The target is cytidine deaminase from Bacillota.

Target sequence: MDALLETAKVYRLRAYAPYSGFKVGAAVLTASGRLYGGCNVENASHPAGRCAEQTAVQKAVSEGETELLAVAALADGTGVCLPCGVCRQVLGEFNPDMWVVMANLSGAVEVVRLSELMPRPFRMRQDANRPGEG

Starting binder sequence: QRLSREERREARRLLREAGFSGASVFRTIYRKMLPEARRKMRRANRAERRRLIREGERLLERYEDGEDDEQRSDERIAFLVRMQRALRAA

The predicted pose of the binder on its target:
Amino acid sequence: MDALLETAKVYRLRAYAPYSGFKVGAAVLTASGRLYGGCNVENASHPAGRCAEQTAVQKAVSEGETELLAVAALADGTGVCLPCGVCRQVLGEFNPDMWVVMANLSGAVEVVRLSELMPRPFRMRQDANRPGEG
Amino acid sequence: QRLSREERREARRLLREAGFSGASVFRTIYRKMLPEARRKMRRANRAERRRLIREGERLLERYEDGEDDEQRSDERIAFLVRMQRALRAA
């Protein structure tokens, strides 16, 4: 079993989801070979909540690691749950082509490159008026 | 903060009960990287590509034949890091 999913499983148990009950665990693999886990942390003010992927990324960056190679997310469901648009943007800041592993609690797993989920990410100083000048 | 050995063992047990194999994520990522390696690692990188493929096949076969553990899981992680770096450099 891959340590990425193991880390995500442990961190899912730590989720703070009193409003939705939807618990997500995540793990990020860095270029140094280290794993950082996270879970979703809900808030009464919805915009103040953080997804599991974001908490894992923030932990890794807080430890000085910005080169991210893969992320795994584990949540209950009949299929896999894709990261939301905010989480895709957060991940893409560091590596737009990282592996995204999405798993449920019943053995389903999907693996894609982040670029398959978000081929045209928002970037600072690339306004909507800019037609793609290189 | 690192997971304890006990936490990792319990997580492995629960994932296995849920139907995950010990190599399912590794196998999927490795097999998705194979076409990319064959396309990008040609001339000067052919020897490294062959070495990586040989190691990846060994790791995949070994896990299908035996029980998973922390050492084998760590070996798969280390291999994926090396293969990813090689693809980026190619």

All structures and binding outcomes described here came from a predictive model, and none was measured.

The first step, S73→V/V81→E, was predicted to bind much more weakly than the starting sequence. In the binder's fourth helix, S73 had hydrogen-bonded to the backbone of target A3, and V81 had rested against target L29, A31 and L69. The variant could not be placed reliably. A carboxylate among those nonpolar residues was plausibly costly, though the substitutions were not tested separately.

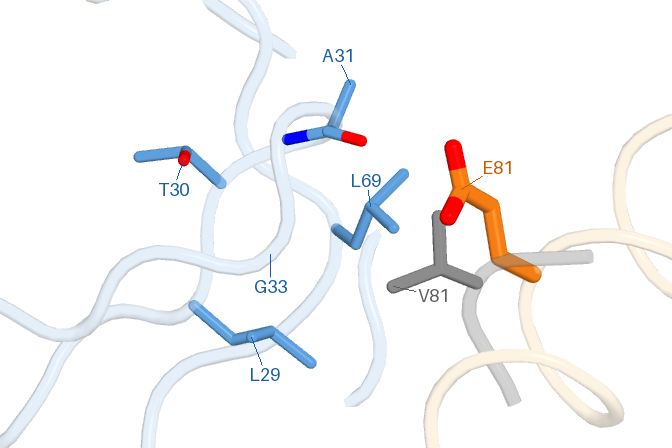
V81→E beside target L29, A31 and L69, with the old side chain gray, the new one orange and target residues blue. Throughout, dashed lines are the polar contacts of just the one model drawn; some don't hold up in repeat predictions, and the text doesn't count them.

L3→E/S73→P also gave a far poorer predicted binder. The binder's L3, in its N-terminal loop, had covered target T7, V10 and Y11, but neither new residue held a consistent contact. Binder R76 lost its salt bridge to target D2 as well. Glutamate suits that largely nonpolar patch poorly, and proline may have distorted the fourth helix.

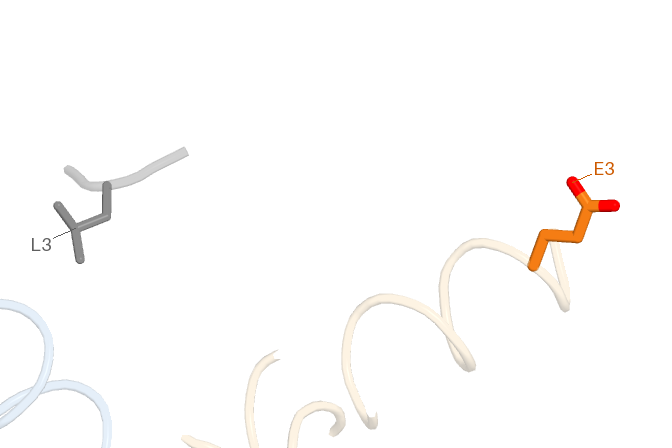
L3→E, with the old binder superposed on the new pose and no target residue near enough to draw.

With A18→L/D68→Q, predicted binding was much weaker. Binder A18, in the first helix, had made a backbone hydrogen bond with target G107; leucine leaned on target L105 instead. Binder loop residue 68 lost its faint contact with target D2, and binder R8 its salt bridge to target E6. The larger side chain at 18 may have displaced the helix.

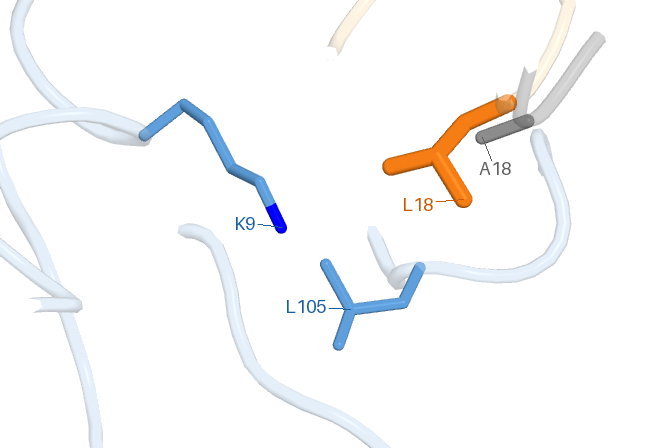
A18→L near target K9 and L105.

G22→P/S73→L was predicted to bind far more weakly. Binder loop position 22 only grazed target D2 before and after, while L73 traded the serine's hydrogen bond for nonpolar contact with target A3. These small differences hardly explain so large a drop, although proline could have strained the loop.

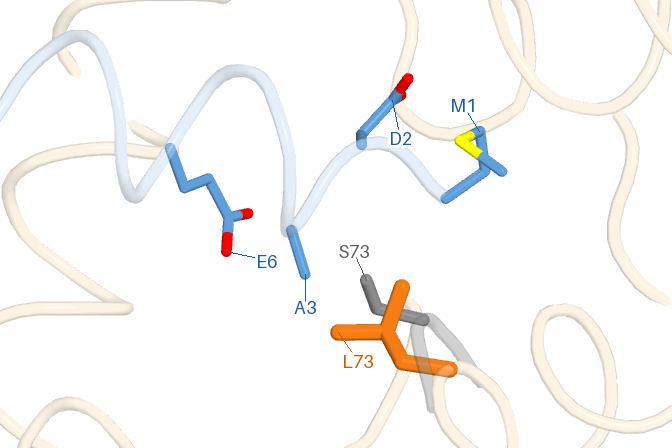
S73→L among target M1, D2, A3 and E6.

The next step, L15→I/F20→E, produced a much poorer predicted binder with no dependable docking arrangement. Binder L15, in the first helix, had lain against target L5 and E6, and loop residue F20 against target L5, A103, N104 and G107. Replacing that ring with a charge seemed the likelier cause.

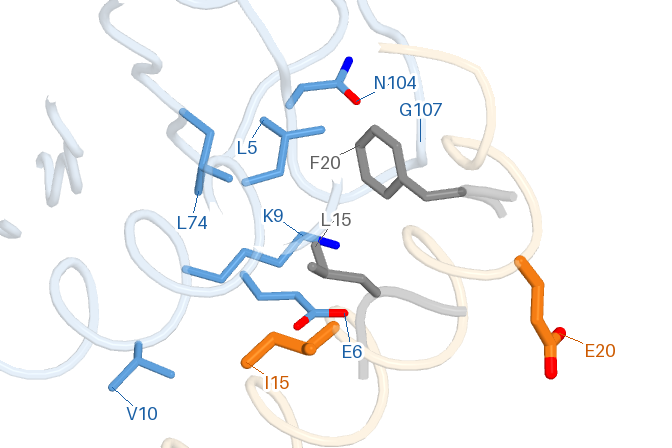
L15→I and F20→E, with target residues including L5, E6, N104 and G107.

Predicted binding was also far weaker for S21→Y/D68→V. In the binder's loops, Y21 just reached target D2, while V68 no longer did. Binder S73 lost its hydrogen bond, but F26 and I77 gained contacts with target M1 and G33, respectively. The contacts offered no clear explanation.

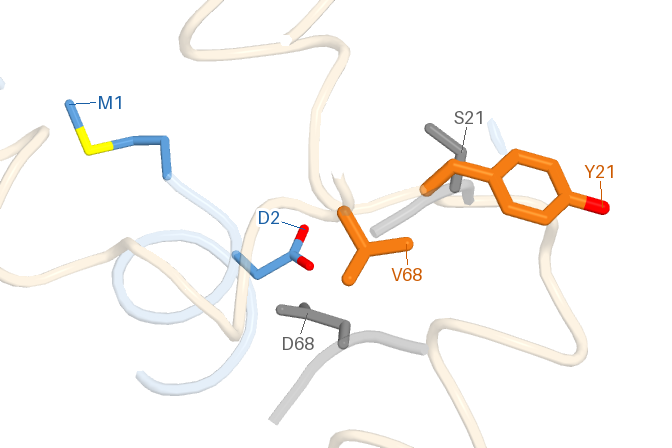
S21→Y and D68→V near target M1 and D2.

K32→P/R76→I was predicted to bind much more weakly. Binder K32 had lain against target W99, and R76 had paired with target D2; the variant had no trustworthy pose. Proline probably disrupted the second helix, while isoleucine could not replace the arginine's charge.

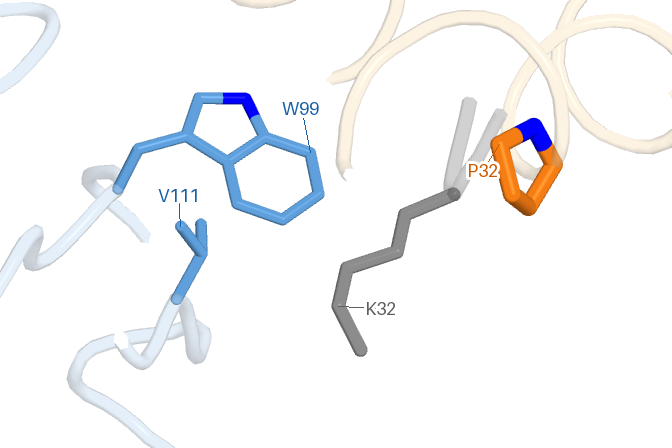
K32→P beside target W99 and V111, with the variant superposed on the earlier pose.

A18→V/F20→W made a poorer predicted binder. Like leucine before it, binder V18 touched target L105 and gave up the backbone bond to G107. Binder W20 kept target L5 and G107 and reached V109, but left A103 and N104. The R8 salt bridge to target E6 disappeared again, suggesting that bulk at 18 shifted the first helix.

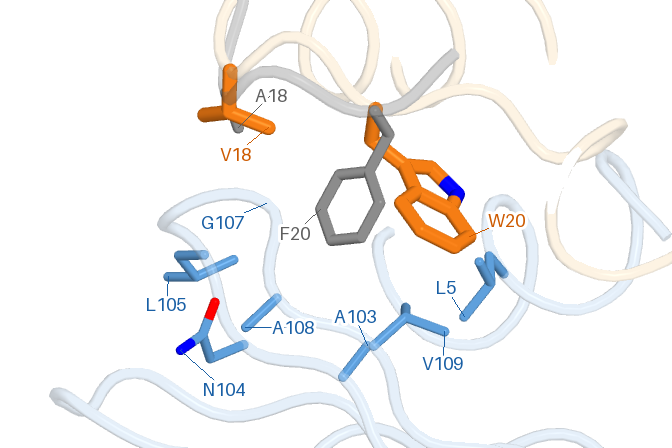
A18→V and F20→W, with target L5, A103, L105, G107 and V109 among the residues shown.

The step E36→L/L80→F was predicted to bind more tightly and became the parent sequence. In the binder's second helix, position 36 exchanged a salt bridge with target R113 for contact with W99. In the fourth, L80 had made no lasting contact, whereas F80 nestled among target M1, L29, L69, A70 and W99. Binder S24 and V25 gained backbone hydrogen bonds to target D2, and F26 met target M1. The ring probably filled a vacant hydrophobic pocket, though its contribution was not isolated. The S73 hydrogen bond vanished, so it was apparently dispensable.

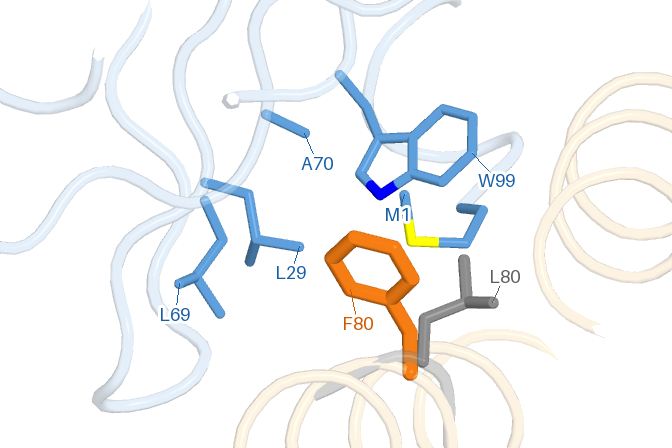
L80→F among target M1, L29, L69, A70 and W99.

Against this new parent sequence, A11→V/R12→K was a far poorer predicted binder. In the first helix, V11 added target V10 to the alanine's contacts with E6 and K9, while K12 still touched target E6 but lacked the arginine's salt bridge. Binder L3 lost target Y11, and S24 its bond to target D2. The branched valine may have fitted badly in this close-packed helix.

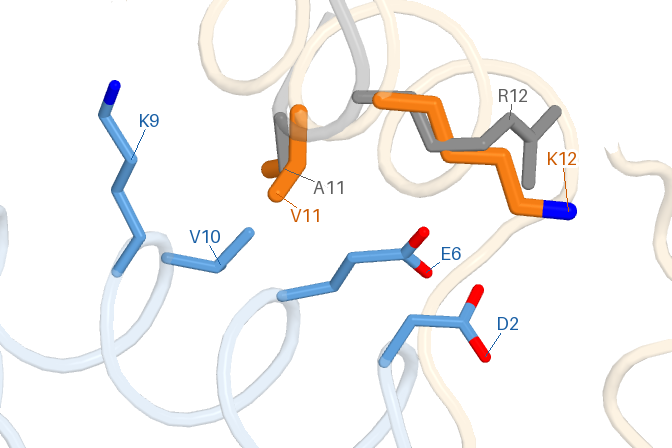
A11→V and R12→K facing target D2, E6, K9 and V10.

G22→K/I29→L was predicted to bind much more weakly and could not be docked with confidence. Binder G22 had only brushed target D2, while I29, in the second helix, had sat against target W99 and V111. Either the loop needed glycine's flexibility, which would also fit the earlier proline result, or leucine was the wrong shape for that surface.

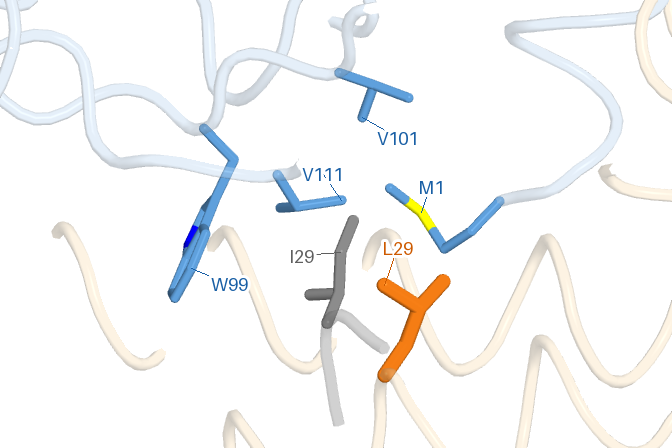
I29→L near target W99, V101 and V111, with the variant superposed on the earlier pose.

Tighter binding was predicted for S24→I/T28→R, which became the parent sequence, retaining L36 and F80. Both positions lie in the binder's second helix. I24 kept the backbone bond to target D2, while R28 preserved the threonine's contact with target V111 and added a hydrogen bond to the backbone of V109. Binder A23 also bonded to target D2, and I77 reached target M1. Arginine's length probably let it lie along the strand and reach a backbone carbonyl, although I24 may share the credit.

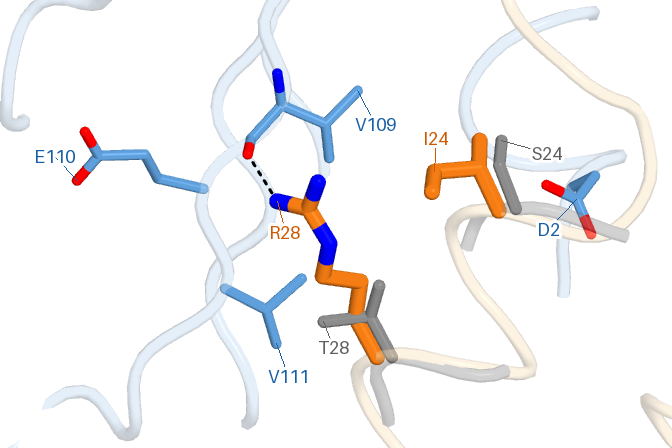
S24→I and T28→R with target D2, V109, E110 and V111.

L15→F/R88→E was predicted to bind more weakly than that parent sequence. Binder F15 kept target L5 and E6 but touched D2 in place of K9. At the end of the fourth helix, the salt bridge to target E67 became a presumably repulsive pair of acids. Binder F20 and F80 also lost target A103 and A70, respectively.

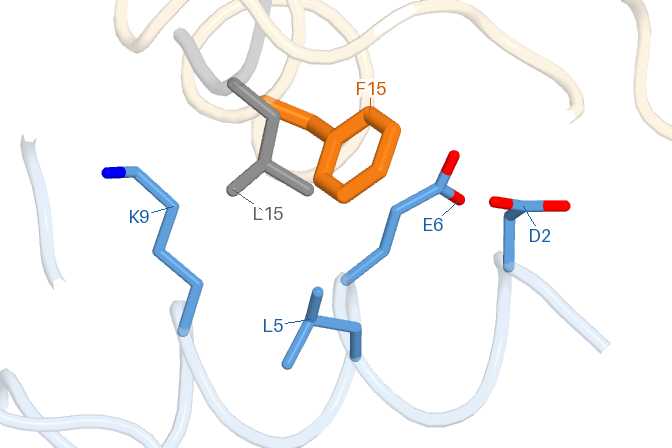
L15→F beside target D2, L5, E6 and K9.

F26→W/F80→H yielded a much poorer predicted binder, without a reliable pose. Both binder phenylalanines had touched target M1, and F80 had occupied the pocket by target L29, L69 and W99. Histidine was probably too polar there, though tryptophan may also have crowded M1.

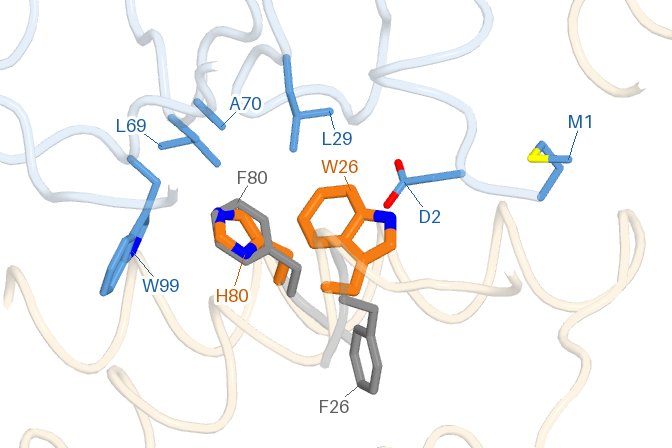
F26→W and F80→H, with target residues including M1, L29, L69 and W99.

For R8→M/F80→Q, predicted binding was again far weaker and the placement uncertain. Methionine could not reproduce the salt bridge from binder R8 to target E6, and glutamine offered an amide to the hydrophobic pocket. Together with the histidine result, this suggested that position 80 needed a nonpolar side chain.

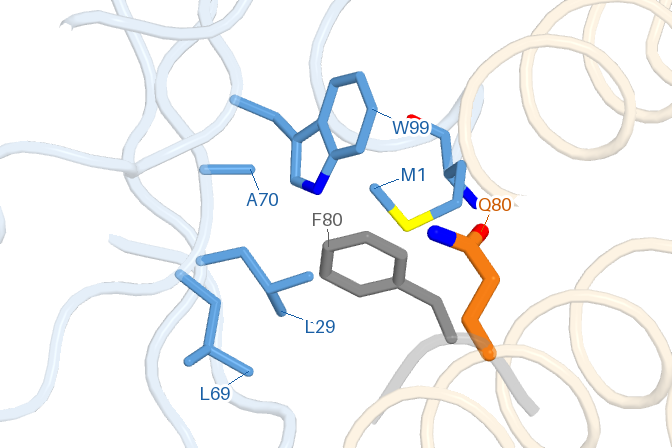
F80→Q near target M1, L29, L69, A70 and W99, with the variant superposed on the earlier pose.

L14→V/I77→M was a poorer predicted binder. Binder V14 still touched target K9. In the fourth helix, M77 kept target L29 but swapped M1 and G33 for A3 and L35, and binder R76 regained its salt bridge to target D2. The contacts did not clearly account for the decline, though valine favors helices less than leucine does.

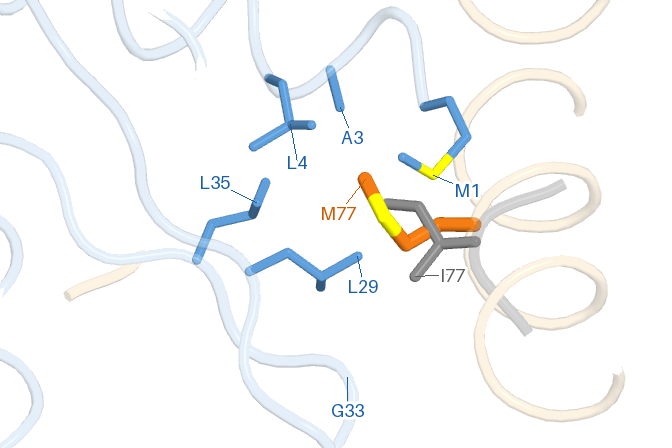
I77→M among target residues including M1, A3, L29, G33 and L35.

R8→A/L15→N was predicted to bind more weakly. Binder A8 scarcely reached target E6, losing the salt bridge. Binder N15 hydrogen-bonded to target K9 but gave up the leucine's contacts with L5 and E6. One new polar bond apparently could not repay those losses.

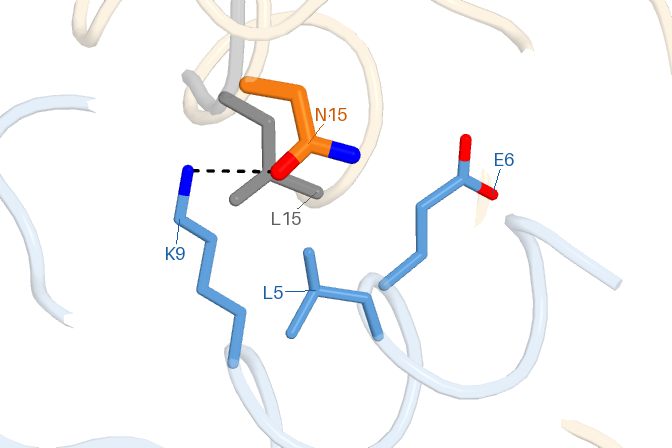
L15→N beside target L5, E6 and K9.

The best design overall carried S24→I/T28→R/E36→L/L80→F. It was predicted to bind more tightly than the starting sequence, with a confidently modelled interface.

Final binder sequence: QRLSREERREARRLLREAGFSGAIVFRRIYRKMLPLARRKMRRANRAERRRLIREGERLLERYEDGEDDEQRSDERIAFFVRMQRALRAA

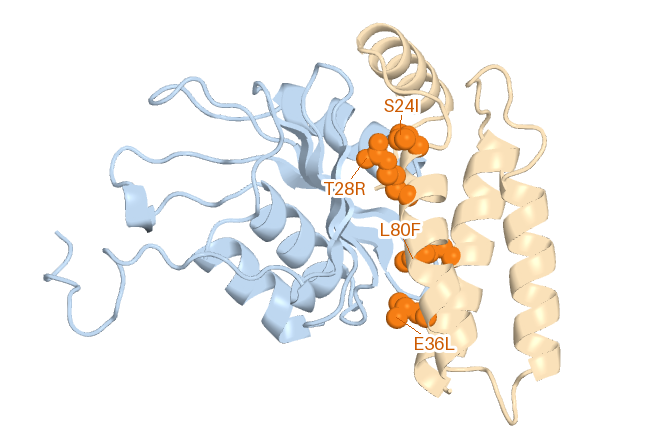
The final complex, with the target pale blue, the binder pale orange and side chains changed from the start as orange spheres.

Since substitutions always came in pairs, the preferences of single positions remain inferences. The predictions favor a hydrophobic core: binder F80 in the pocket formed by target M1, L29, L69, A70 and W99, flanked by nonpolar I77 and V81; binder I29 and M33 against target W99; and binder L15 and F20 over target L5. L36 made no steady contact in the final model.

Around that core, they favor binder arginines at 8 and 12 for target E6, at 88 for target E67 and at 28 for the backbone of target V109. They also favor leucine at 3 against the target's first helix, small residues at 11 and 18, and glycine at 22, just before the stretch whose backbone holds target D2. Best avoided, by the same predictions, are polar or charged side chains at 15, 20, 80 and 81, an acid facing target E67, and prolines in the contacting helices.